# Editing a minibinder against an ABC transporter ATPase

The target is an ABC transporter ATPase from Cytophagia, possibly a single domain of it.

Target sequence: MYIPFKNISNKSRAWVYILNEDISEINKNKLSEYLKSICEDWQSHGTIIRSSYVVFKNRFILLFAEENTVSGCSIDASFNKLRKILNHLEIGLDSNSKIGIFKKEKMYFFDRVGIIKSIKNKTLERRDLMINTTVKNKEEYMNSWVIKIEDSWLKPLIK

Starting minibinder: MSKELLEELKKLFDDPDFKEEDEEEKVEKIKEILEKFGIDPSNSSSSSSFPKEVNLYNFYYIIDGDEPGIREQLEYFIKKLEKALKK

The two are predicted to dock like this:
């Protein structure tokens, strides 16, 4: 069952997917309709799941579900539907290990090694903002989706 | 500075005109207040006197989406800032 993001519980579990390119404006509306359809059809063990989505900066998809006992099969089913939709839109998923970093209002993508090197050579700064794709629920999204590199799990690696 | 930010956000939240504006206008007004207090996406190195448990940059960015419910996100943030200032 689709619930508008404003109305879904802050305790809702979150799943994050990274696109390999920005969604075009034409495809943005189509993606939103498809994501809403995924939420409308979401069930676990015959129980209707209250769920929502967010599309962030045309590059990240977050799914949210209120059920603490969402089964692995229902997660796989929602992911398979998402993959089919993205294939239809000719957009792929990126690696979960990719990290988006803001520089001058633009987002650039790095792997962990690339960030460590960029801090050492000062092309990135410890206080630069990054996307925290490890958020587990809506409350973490609302508070810690965008964080400084020095406030992340990368902190011990960038000394 | 944190108390002044809180007062301006509450004033905006309570404004009847804000309640009736479209979501894009709501975002613009919130960003204007945040920028007045030094929250600027082009300058992430700004010193902050705000409580650590309140992530102003996160709030600045997540409201810049197309999702409805900007007023509800502002309310959530106001409550979080209030709690942080009472500690």
């Amino acid at each position: 069952m689709y619930i508008p993001f404003k109305n879904i519980s802050n305790k809702s579990r979150a799943w994050v997917y990274i696109l390999n390119e920005d969604i075009s404006e034409i495809n943005k509306n189509k993606l939103s309709e498809y994501l809403k359809s995924i939420c409308e059809d979401w069930q676990s063990h015959g129980t209707i799941i209250r769920s929502s989505y967010v599309v962030f900066k045309n590059r990240f998809i977050l799914l949210f579900a209120e059920e603490n006992t969402v089964s692995g099969c229902s997660i796989d089913a929602s992911f398979n539907k998402l993959r089919k939709i993205l294939n239809h839109l000719e957009i792929g998923l990126d690696s979960n290990s990719k990290i988006g970093i803001f520089k001058k209002e633009k987002m650039y993508f790095f792997d962990r090694v690339g960030i460590i090197k960029s801090i050492k050579n000062k092309t990135l700064e410890r206080r630069d903002l990054m996307i925290n794709t490890t958020v587990k629920n809506k409350e973490e999204y609302m508070n810690s989706w965008v964080i400084k590199i020095e406030d992340s799990w990368l902190k011990p690696l960038i000394k | 500075m944190s108390k002044e930010l809180l007062e301006e956000l509450k004033k905006l939240f309570d404004d009847p005109d804000f309640k009736e504006e479209d979501e894009e206008e709501k975002v613009e007004k919130i960003k204007e207040i945040l920028e007045k207090f030094g929250i600027d996406p082009s300058n992430s190195s700004s010193s902050s006197s705000f409580p650590k448990e309140v992530n102003l940059y996160n709030f600045y960015y997540i409201i810049d989406g197309d999702e409805p419910g900007i007023r509800e996100q502002l309310e959530y943030f106001i409550k979080k800032l209030e709690k942080a200032l009472k500690k």

All structures and binding effects here are computed estimates that experiments would have to confirm.

## 1. Serine 45 to aspartate

The binder's loop residue Ser45 rests against the target's Arg127. If we change serine 45 to aspartate, does predicted binding go down?

No, it holds steady, and the starting design stays. Asp45 keeps the contact and adds a salt bridge to Arg127, while the binder's Ser44 reaches the target's Lys148. The cost of pulling charges away from water may cancel the gain.

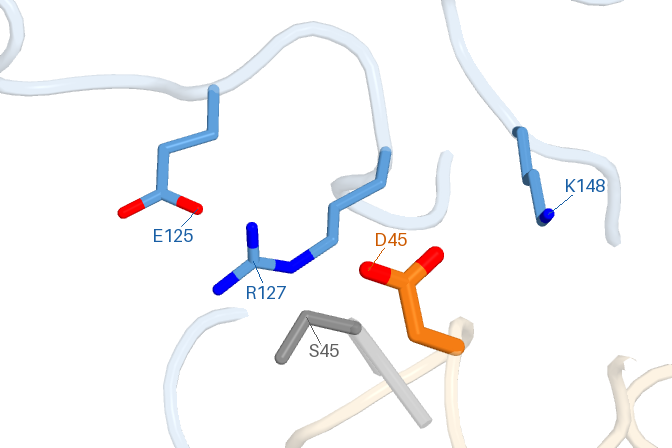
Serine 45 to aspartate near the target's Glu125, Arg127 and Lys148, with the old side chain gray, the new one orange and target residues blue. Throughout, dashed lines are the polar contacts of just the one model drawn; the text counts only contacts that most of the models share.

## 2. Serine 45 to arginine

Is changing serine 45 to arginine, at that same contact with the target's Arg127, likely to hurt the interaction?

No, the predicted interaction stays about the same, and the edit is not kept. Arg45 sits close to the like-charged Arg127. Since neither charge matters much, this spot is probably well exposed to water.

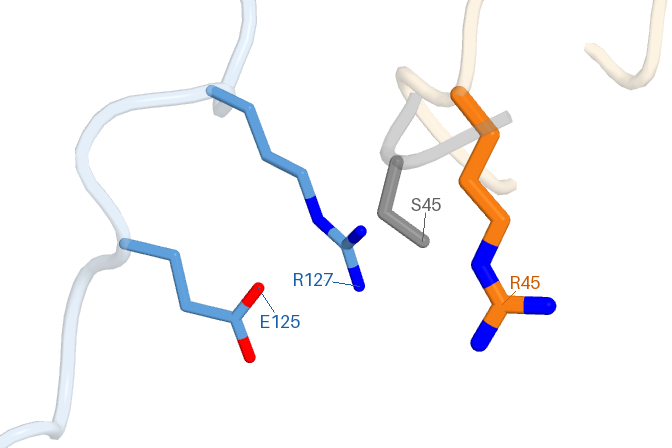
Serine 45 to arginine, with the target's Glu125 and Arg127.

## 3. Serine 44 to lysine

In the same binder loop, Ser44 hydrogen-bonds to the backbone of the target's Arg127 and touches Leu129. Does changing serine 44 to lysine weaken binding?

No, predicted binding looks unaffected, and the starting design remains. Lys44 makes no lasting contact, while the binder's Glu67 settles against the target's Tyr53. The serine's contacts seem to contribute little.

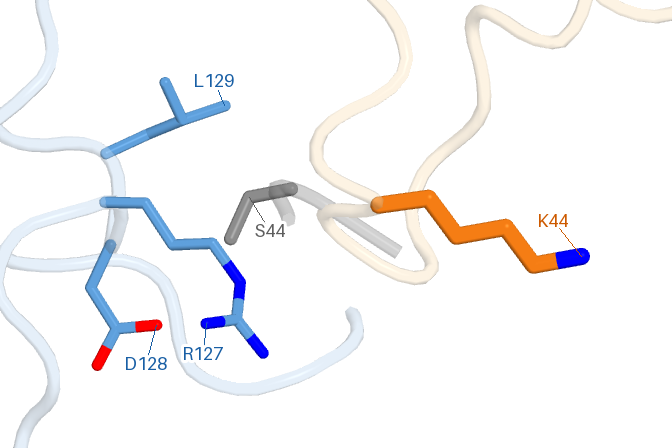
Serine 44 to lysine, with the target's Arg127, Asp128 and Leu129.

## 4. Glycine 69 to tryptophan

The binder's loop residue Gly69 only grazes the target's Lys6. True or false: changing glycine 69 to tryptophan leaves binding about equal?

False; the candidate is predicted to bind worse and is dropped. Trp69 lies against the target's Phe5 and Lys6, but the binder's Lys80 loses touch with the target's Asn143. The loop may need glycine's flexibility, or the bulky ring may nudge the following helix.

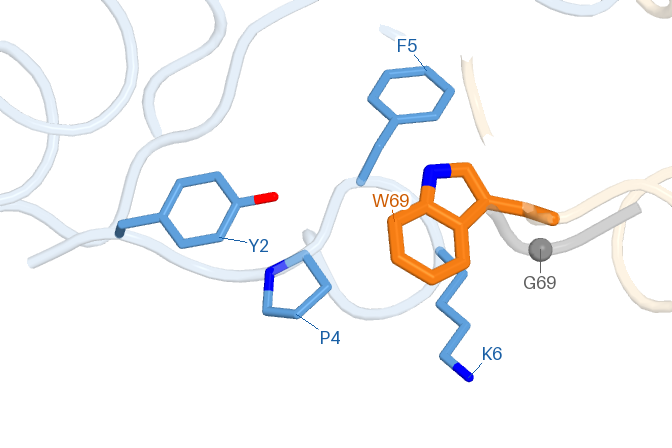
Glycine 69 to tryptophan, with the target's Tyr2, Pro4, Phe5 and Lys6.

## 5. Positions 44, 62 and 76

The binder's Ser44 meets the target's Arg127 and Leu129. Ile62, in the binder's fourth helix, nestles against the target's Tyr141, Met142 and Trp145. Tyr76, in its fifth, covers the target's Met142 and Asn143 and hydrogen-bonds to the latter. If we change serine 44 to isoleucine, isoleucine 62 to leucine and tyrosine 76 to arginine, does binding go down?

Yes, the prediction drops sharply, and the edits are discarded. Ile44 and Leu62 keep their predecessors' partners, but Arg76 holds on to nothing. The binder's Glu72 and Lys80 also stop packing against the target's Lys6 and Asn143, respectively. The missing tyrosine is a plausible cause, though this candidate cannot separate the edits.

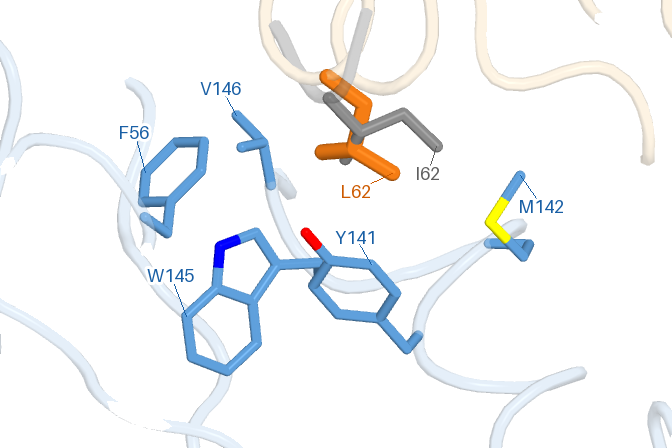
Isoleucine 62 to leucine, with the target's Phe56, Tyr141, Met142, Trp145 and Val146.

## 6. Positions 72, 73 and 76

Along the binder's fifth helix, Glu72 forms a salt bridge with the target's Lys6, Gln73 touches Met142, and Tyr76 covers Met142 and Asn143. Is changing glutamate 72 to alanine, glutamine 73 to phenylalanine and tyrosine 76 to glutamate likely to hurt?

Yes, it is predicted to hurt, so none is kept. Ala72 loses contact, Phe73 spreads over the target's Phe5, Lys6 and Met142, and Glu76 hydrogen-bonds to the target's Asn10 instead. The binder's Asp64 switches its salt bridge from the target's Lys57 to Lys28, and Glu67 and Lys80 lose packing. The new contacts apparently fail to offset these losses, but no single edit can be blamed.

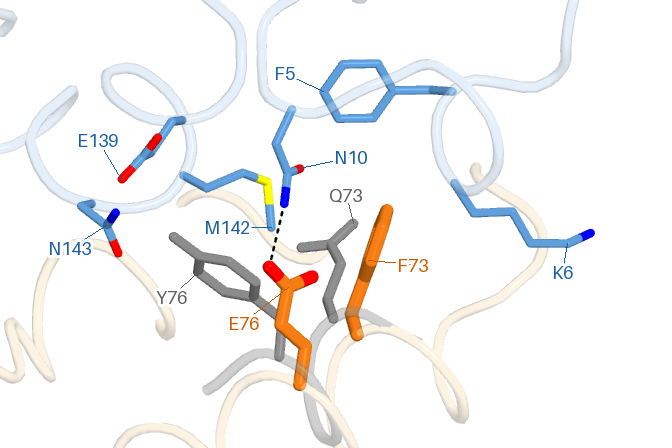
Tyrosine 76 to glutamate and glutamine 73 to phenylalanine, with the target's Phe5, Lys6, Asn10, Glu139, Met142 and Asn143.

## 7. Lysine 80 to leucine

Further along that helix, the binder's Lys80 lies against the target's Asn143. Does changing lysine 80 to leucine weaken binding?

Yes, it is predicted to, and lysine stays. Leu80 hardly reaches Asn143. A long side chain with a polar tip probably suits this amide better than a shorter, greasy one.

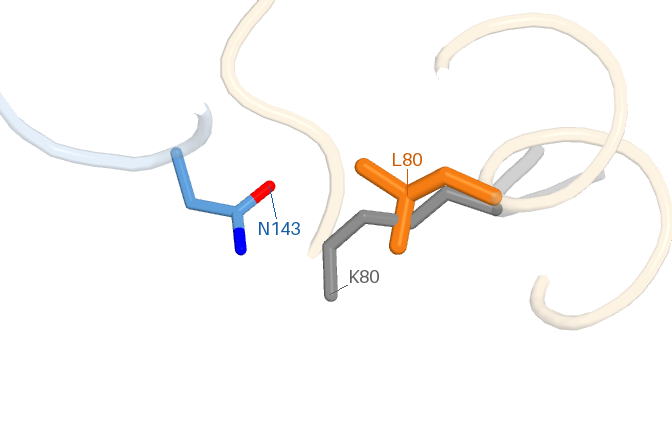
Lysine 80 to leucine, with the target's Asn143.

## 8. Lysine 80 to aspartate

True or false: changing lysine 80 to aspartate, again opposite the target's Asn143, leaves binding about equal?

False; this candidate is predicted to bind far worse and is set aside. Asp80 scarcely meets Asn143, and the binder shifts on the target. Its Asn55 and Asn58 lose hydrogen bonds to the backbone of the target's Asn143 and Tyr141, respectively, and its Tyr61 leaves the target's Leu129. Short reach may hurt as it did with leucine, with the reversed charge perhaps adding to the damage.

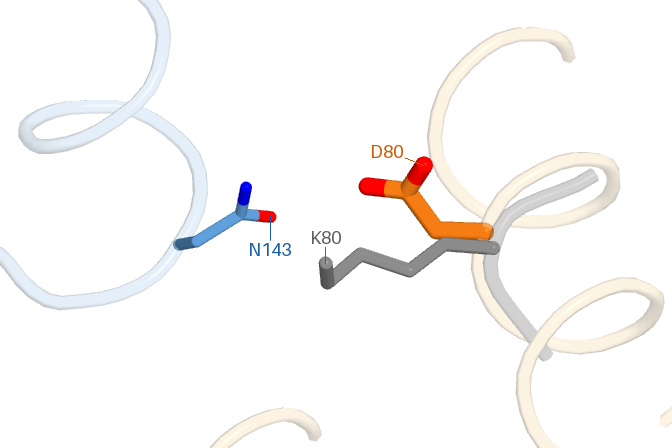
Lysine 80 to aspartate, with the target's Asn143.

## 9. Tyrosine 76 to asparagine

The binder's Tyr76 provides both packing and a hydrogen bond at the target's Met142 and Asn143. If we change only tyrosine 76 to asparagine, does binding go down?

Yes, predicted binding falls steeply, so tyrosine stays. Asn76 makes no stable contact. Arginine and glutamate also failed to hold this patch, suggesting that polar groups cannot substitute for the broad ring.

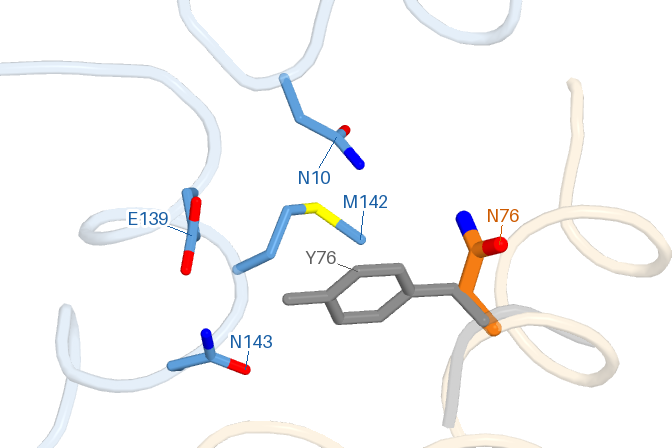
Tyrosine 76 to asparagine, with the target's Asn10, Glu139, Met142 and Asn143.

## 10. Isoleucine 62 to threonine

The binder's Ile62 sits against the target's Tyr141, Met142 and Trp145. Would changing isoleucine 62 to threonine harm the interaction?

Yes, the prediction is weaker, and the edit is dropped. Thr62 keeps the aromatic partners but loses Met142. The binder's Asp64 trades the target's Lys57 for Lys28, its Asp66 nears the like-charged target residue Glu25, and its Glu67 leaves the target's Val54. Threonine is probably too small and polar for this hydrophobic patch.

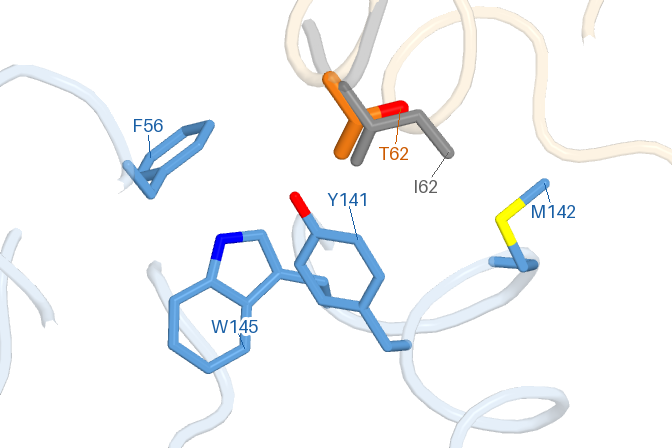
Isoleucine 62 to threonine, with the target's Phe56, Tyr141, Met142 and Trp145.

## 11. Asparagine 58 to leucine

From the binder's fourth helix, Asn58 hydrogen-bonds to the backbone of the target's Tyr141, Met142, Trp145 and Val146, and fits against Asn143, Ser144 and Trp145. Does changing asparagine 58 to leucine weaken binding?

Yes, the prediction is far worse, and asparagine stays. No reliable bound arrangement emerges, so the new contacts are unknown. Leucine is similar in size but cannot form side-chain hydrogen bonds, which likely leaves the target's backbone groups without partners.

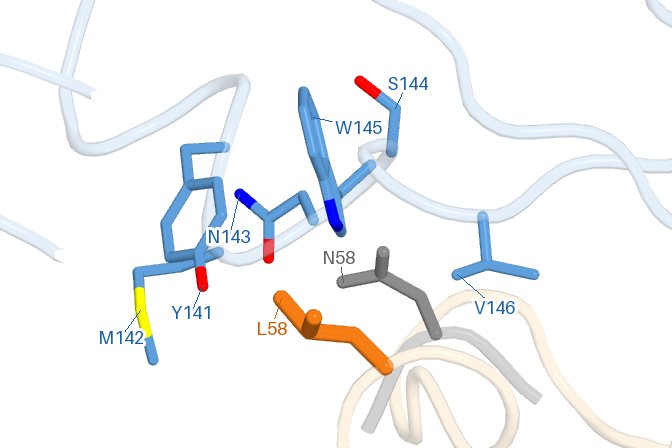
Asparagine 58 to leucine, with the target's Tyr141 through Val146.

## 12. Serine 44 to proline

The binder's Ser44 still meets the target's Leu129 and the backbone of Arg127. True or false: changing serine 44 to proline leaves binding about equal?

False; the candidate is predicted to bind better and becomes the best design so far. Pro44 touches Leu129 and hydrogen-bonds to Arg127 through its own backbone. The binder's Asn43 also bonds to Arg127, while its Ser45 backbone and Tyr57 engage the target's Lys148. Proline may stiffen this serine-rich loop in a useful shape, which lysine would not do.

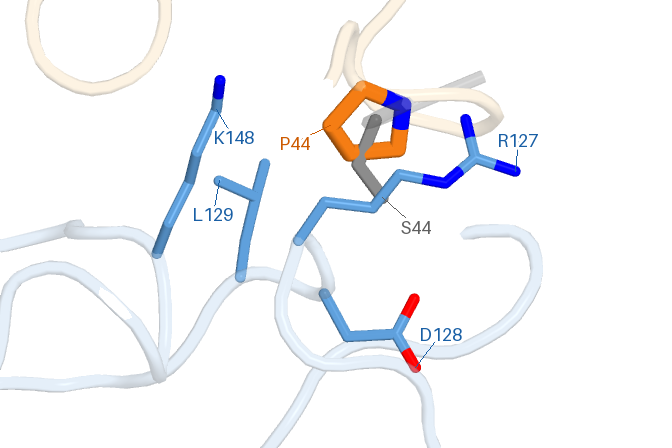
Serine 44 to proline, with the target's Arg127, Asp128, Leu129 and Lys148.

## 13. Positions 65, 68 and 73

In the loop between the binder's fourth and fifth helices, Gly65 makes no regular contact and Pro68 grazes the target's Lys6. The binder's Gln73 touches the target's Met142. If we change glycine 65 to alanine, proline 68 to valine and glutamine 73 to isoleucine, does binding go down?

No, predicted binding goes up, and all three edits join Pro44 in the best design so far. Ala65 brushes the target's Val54, Val55 and Tyr141, Val68 rests on Phe5, and Ile73 keeps Met142. The binder's Phe77 also reaches Met142 and its Glu67 hydrogen-bonds to the target's Tyr53, though Asn58 packs less against the target's Val146. Better hydrophobic coverage may explain the gain, but the credit belongs to the set.

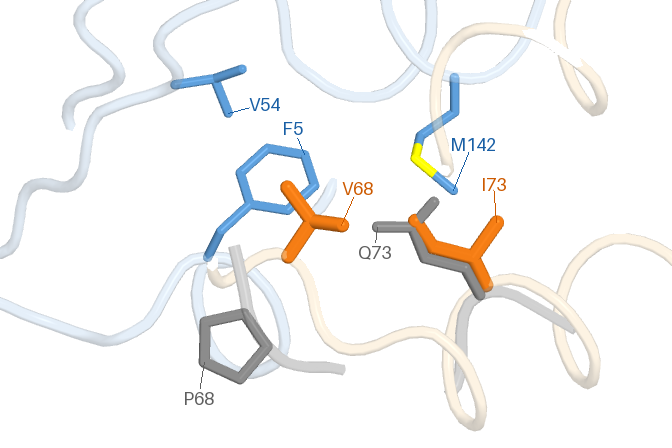
Proline 68 to valine and glutamine 73 to isoleucine, with the old binder laid onto the new pose and the target's Phe5, Val54 and Met142.

## 14. Serine 45 to aspartate beside proline

The backbone of the binder's Ser45 now hydrogen-bonds to the target's Lys148. Is changing serine 45 to aspartate likely to hurt here?

No, the predicted interaction stays about the same, and the edit is not kept. Asp45 retains the backbone bond and adds a salt bridge to Lys148. Again, an exposed charge pair seems worth little.

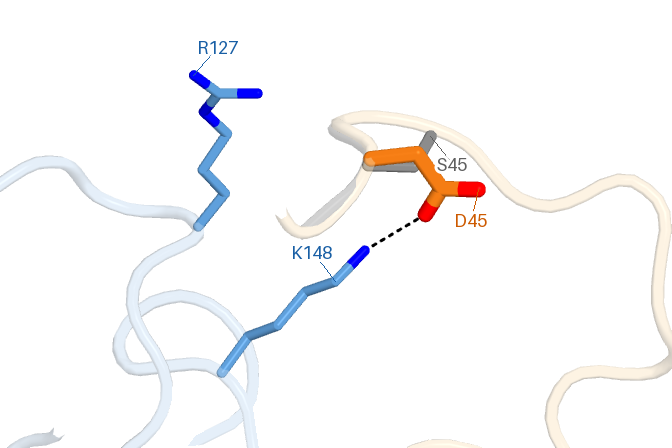
Serine 45 to aspartate, with the target's Arg127 and Lys148.

## 15. Positions 45, 48 and 77

The binder's Ser45 bonds to the target's Lys148, its loop neighbor Ser48 has no consistent partner, and Phe77 in its fifth helix rests on the target's Met142. Does changing serine 45 to aspartate, serine 48 to aspartate and phenylalanine 77 to tyrosine weaken binding?

No, predicted binding looks unaffected, and the best design so far stands. Asp45 keeps the backbone bond, Asp48 finds no partner, and Tyr77 hydrogen-bonds to the backbone of Met142. At the target's Asn143, the binder's Glu53 and Asn55 gain hydrogen bonds while Tyr76 and Lys80 lose theirs, possibly an even trade.

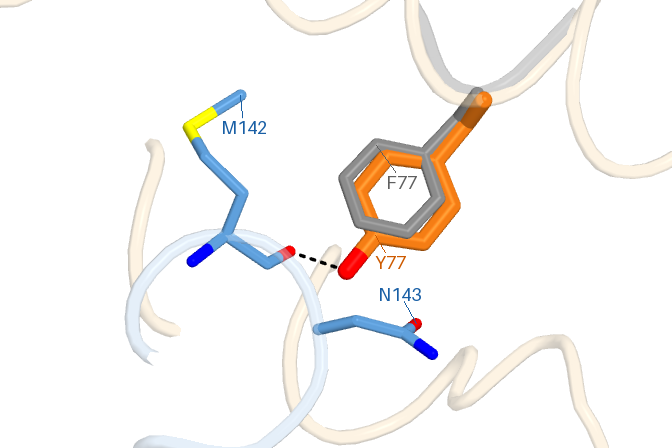
Phenylalanine 77 to tyrosine, with the target's Met142 and Asn143.

## 16. Glutamate 67 to asparagine

The binder's loop residue Glu67 forms a salt bridge with the target's Lys36 and a hydrogen bond with Tyr53. True or false: changing glutamate 67 to asparagine leaves binding about equal?

True, the predictions are about equal, and glutamate stays. Asn67 hydrogen-bonds to the target's Tyr2 and the backbone of Tyr53, while the binder's Ala65 and Asp66 engage the target's Phe56 and Val55, respectively. These gains may balance the loss of the salt bridge, of Tyr76's bond to the target's Glu139 and of Phe77's contact with the target's Met142.

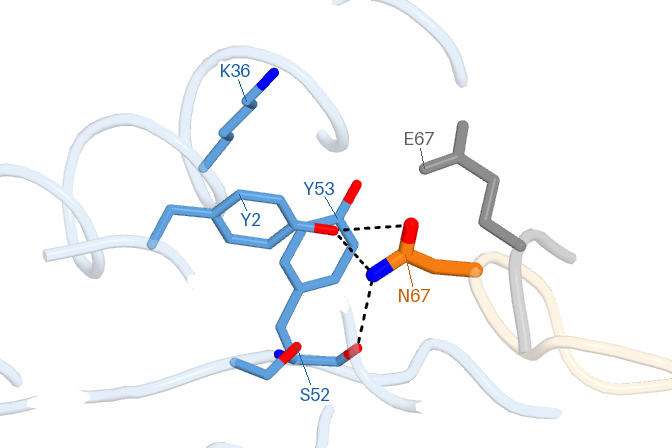
Glutamate 67 to asparagine, with the target's Tyr2, Lys36, Ser52 and Tyr53.

## 17. Phenylalanine 77 to tyrosine

The binder's Phe77 leans on the target's Met142. If we change only phenylalanine 77 to tyrosine, does binding go down?

No, the prediction holds steady, and phenylalanine stays. Tyr77 hydrogen-bonds to the backbone of Met142, while the binder's Val68 and Tyr76 add packing against the target's Val54 and Glu139, respectively. The new bond may merely replace one to water.

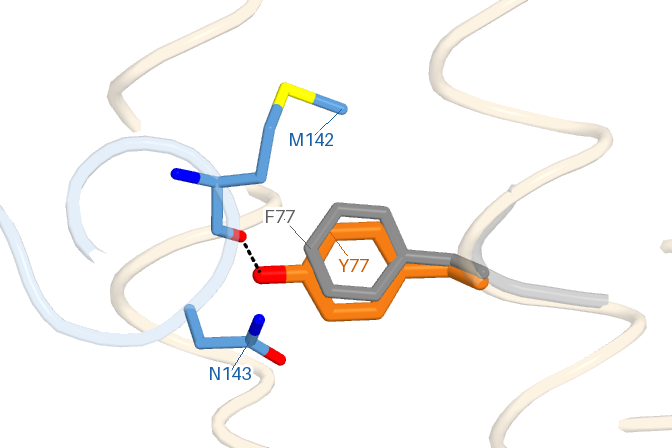
Phenylalanine 77 to tyrosine, with the target's Met142 and Asn143.

## What does this target want from a binder?

The best design overall is candidate 13, carrying serine 44 to proline, glycine 65 to alanine, proline 68 to valine and glutamine 73 to isoleucine. It is predicted to bind far better than the start, with a confidently modelled interface.

Final sequence: MSKELLEELKKLFDDPDFKEEDEEEKVEKIKEILEKFGIDPSNPSSSSSFPKEVNLYNFYYIIDADEVGIREILEYFIKKLEKALKK

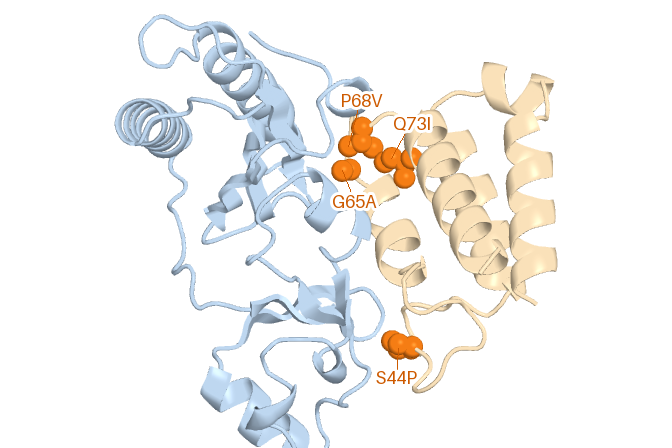
The whole final complex, with the target pale blue, the binder pale orange and side chains that differ from the start as orange spheres.

The predictions favor a binder centered on the target's stretch from Tyr141 to Val146. They favor asparagine at binder position 58 to hydrogen-bond to that backbone, a sizable hydrophobic side chain at 62, tyrosine at 76 over Met142 and Asn143, and a long lysine at 80. The binder's Asn55 and Tyr61 also hold this region, though neither is edited here.

Around that center, the predictions favor proline at binder position 44, near the target's Arg127 and Leu129, and the combination of Ala65, Val68 and Ile73, which extends hydrophobic contact toward the target's Phe5 and Met142. The substitutions tried at binder positions 45, 67 and 77 make little difference, even when they add salt bridges or hydrogen bonds. The predictions argue against leucine at 58, threonine at 62, tryptophan at 69, losing the ring at 76, and shorter side chains at 80, especially aspartate.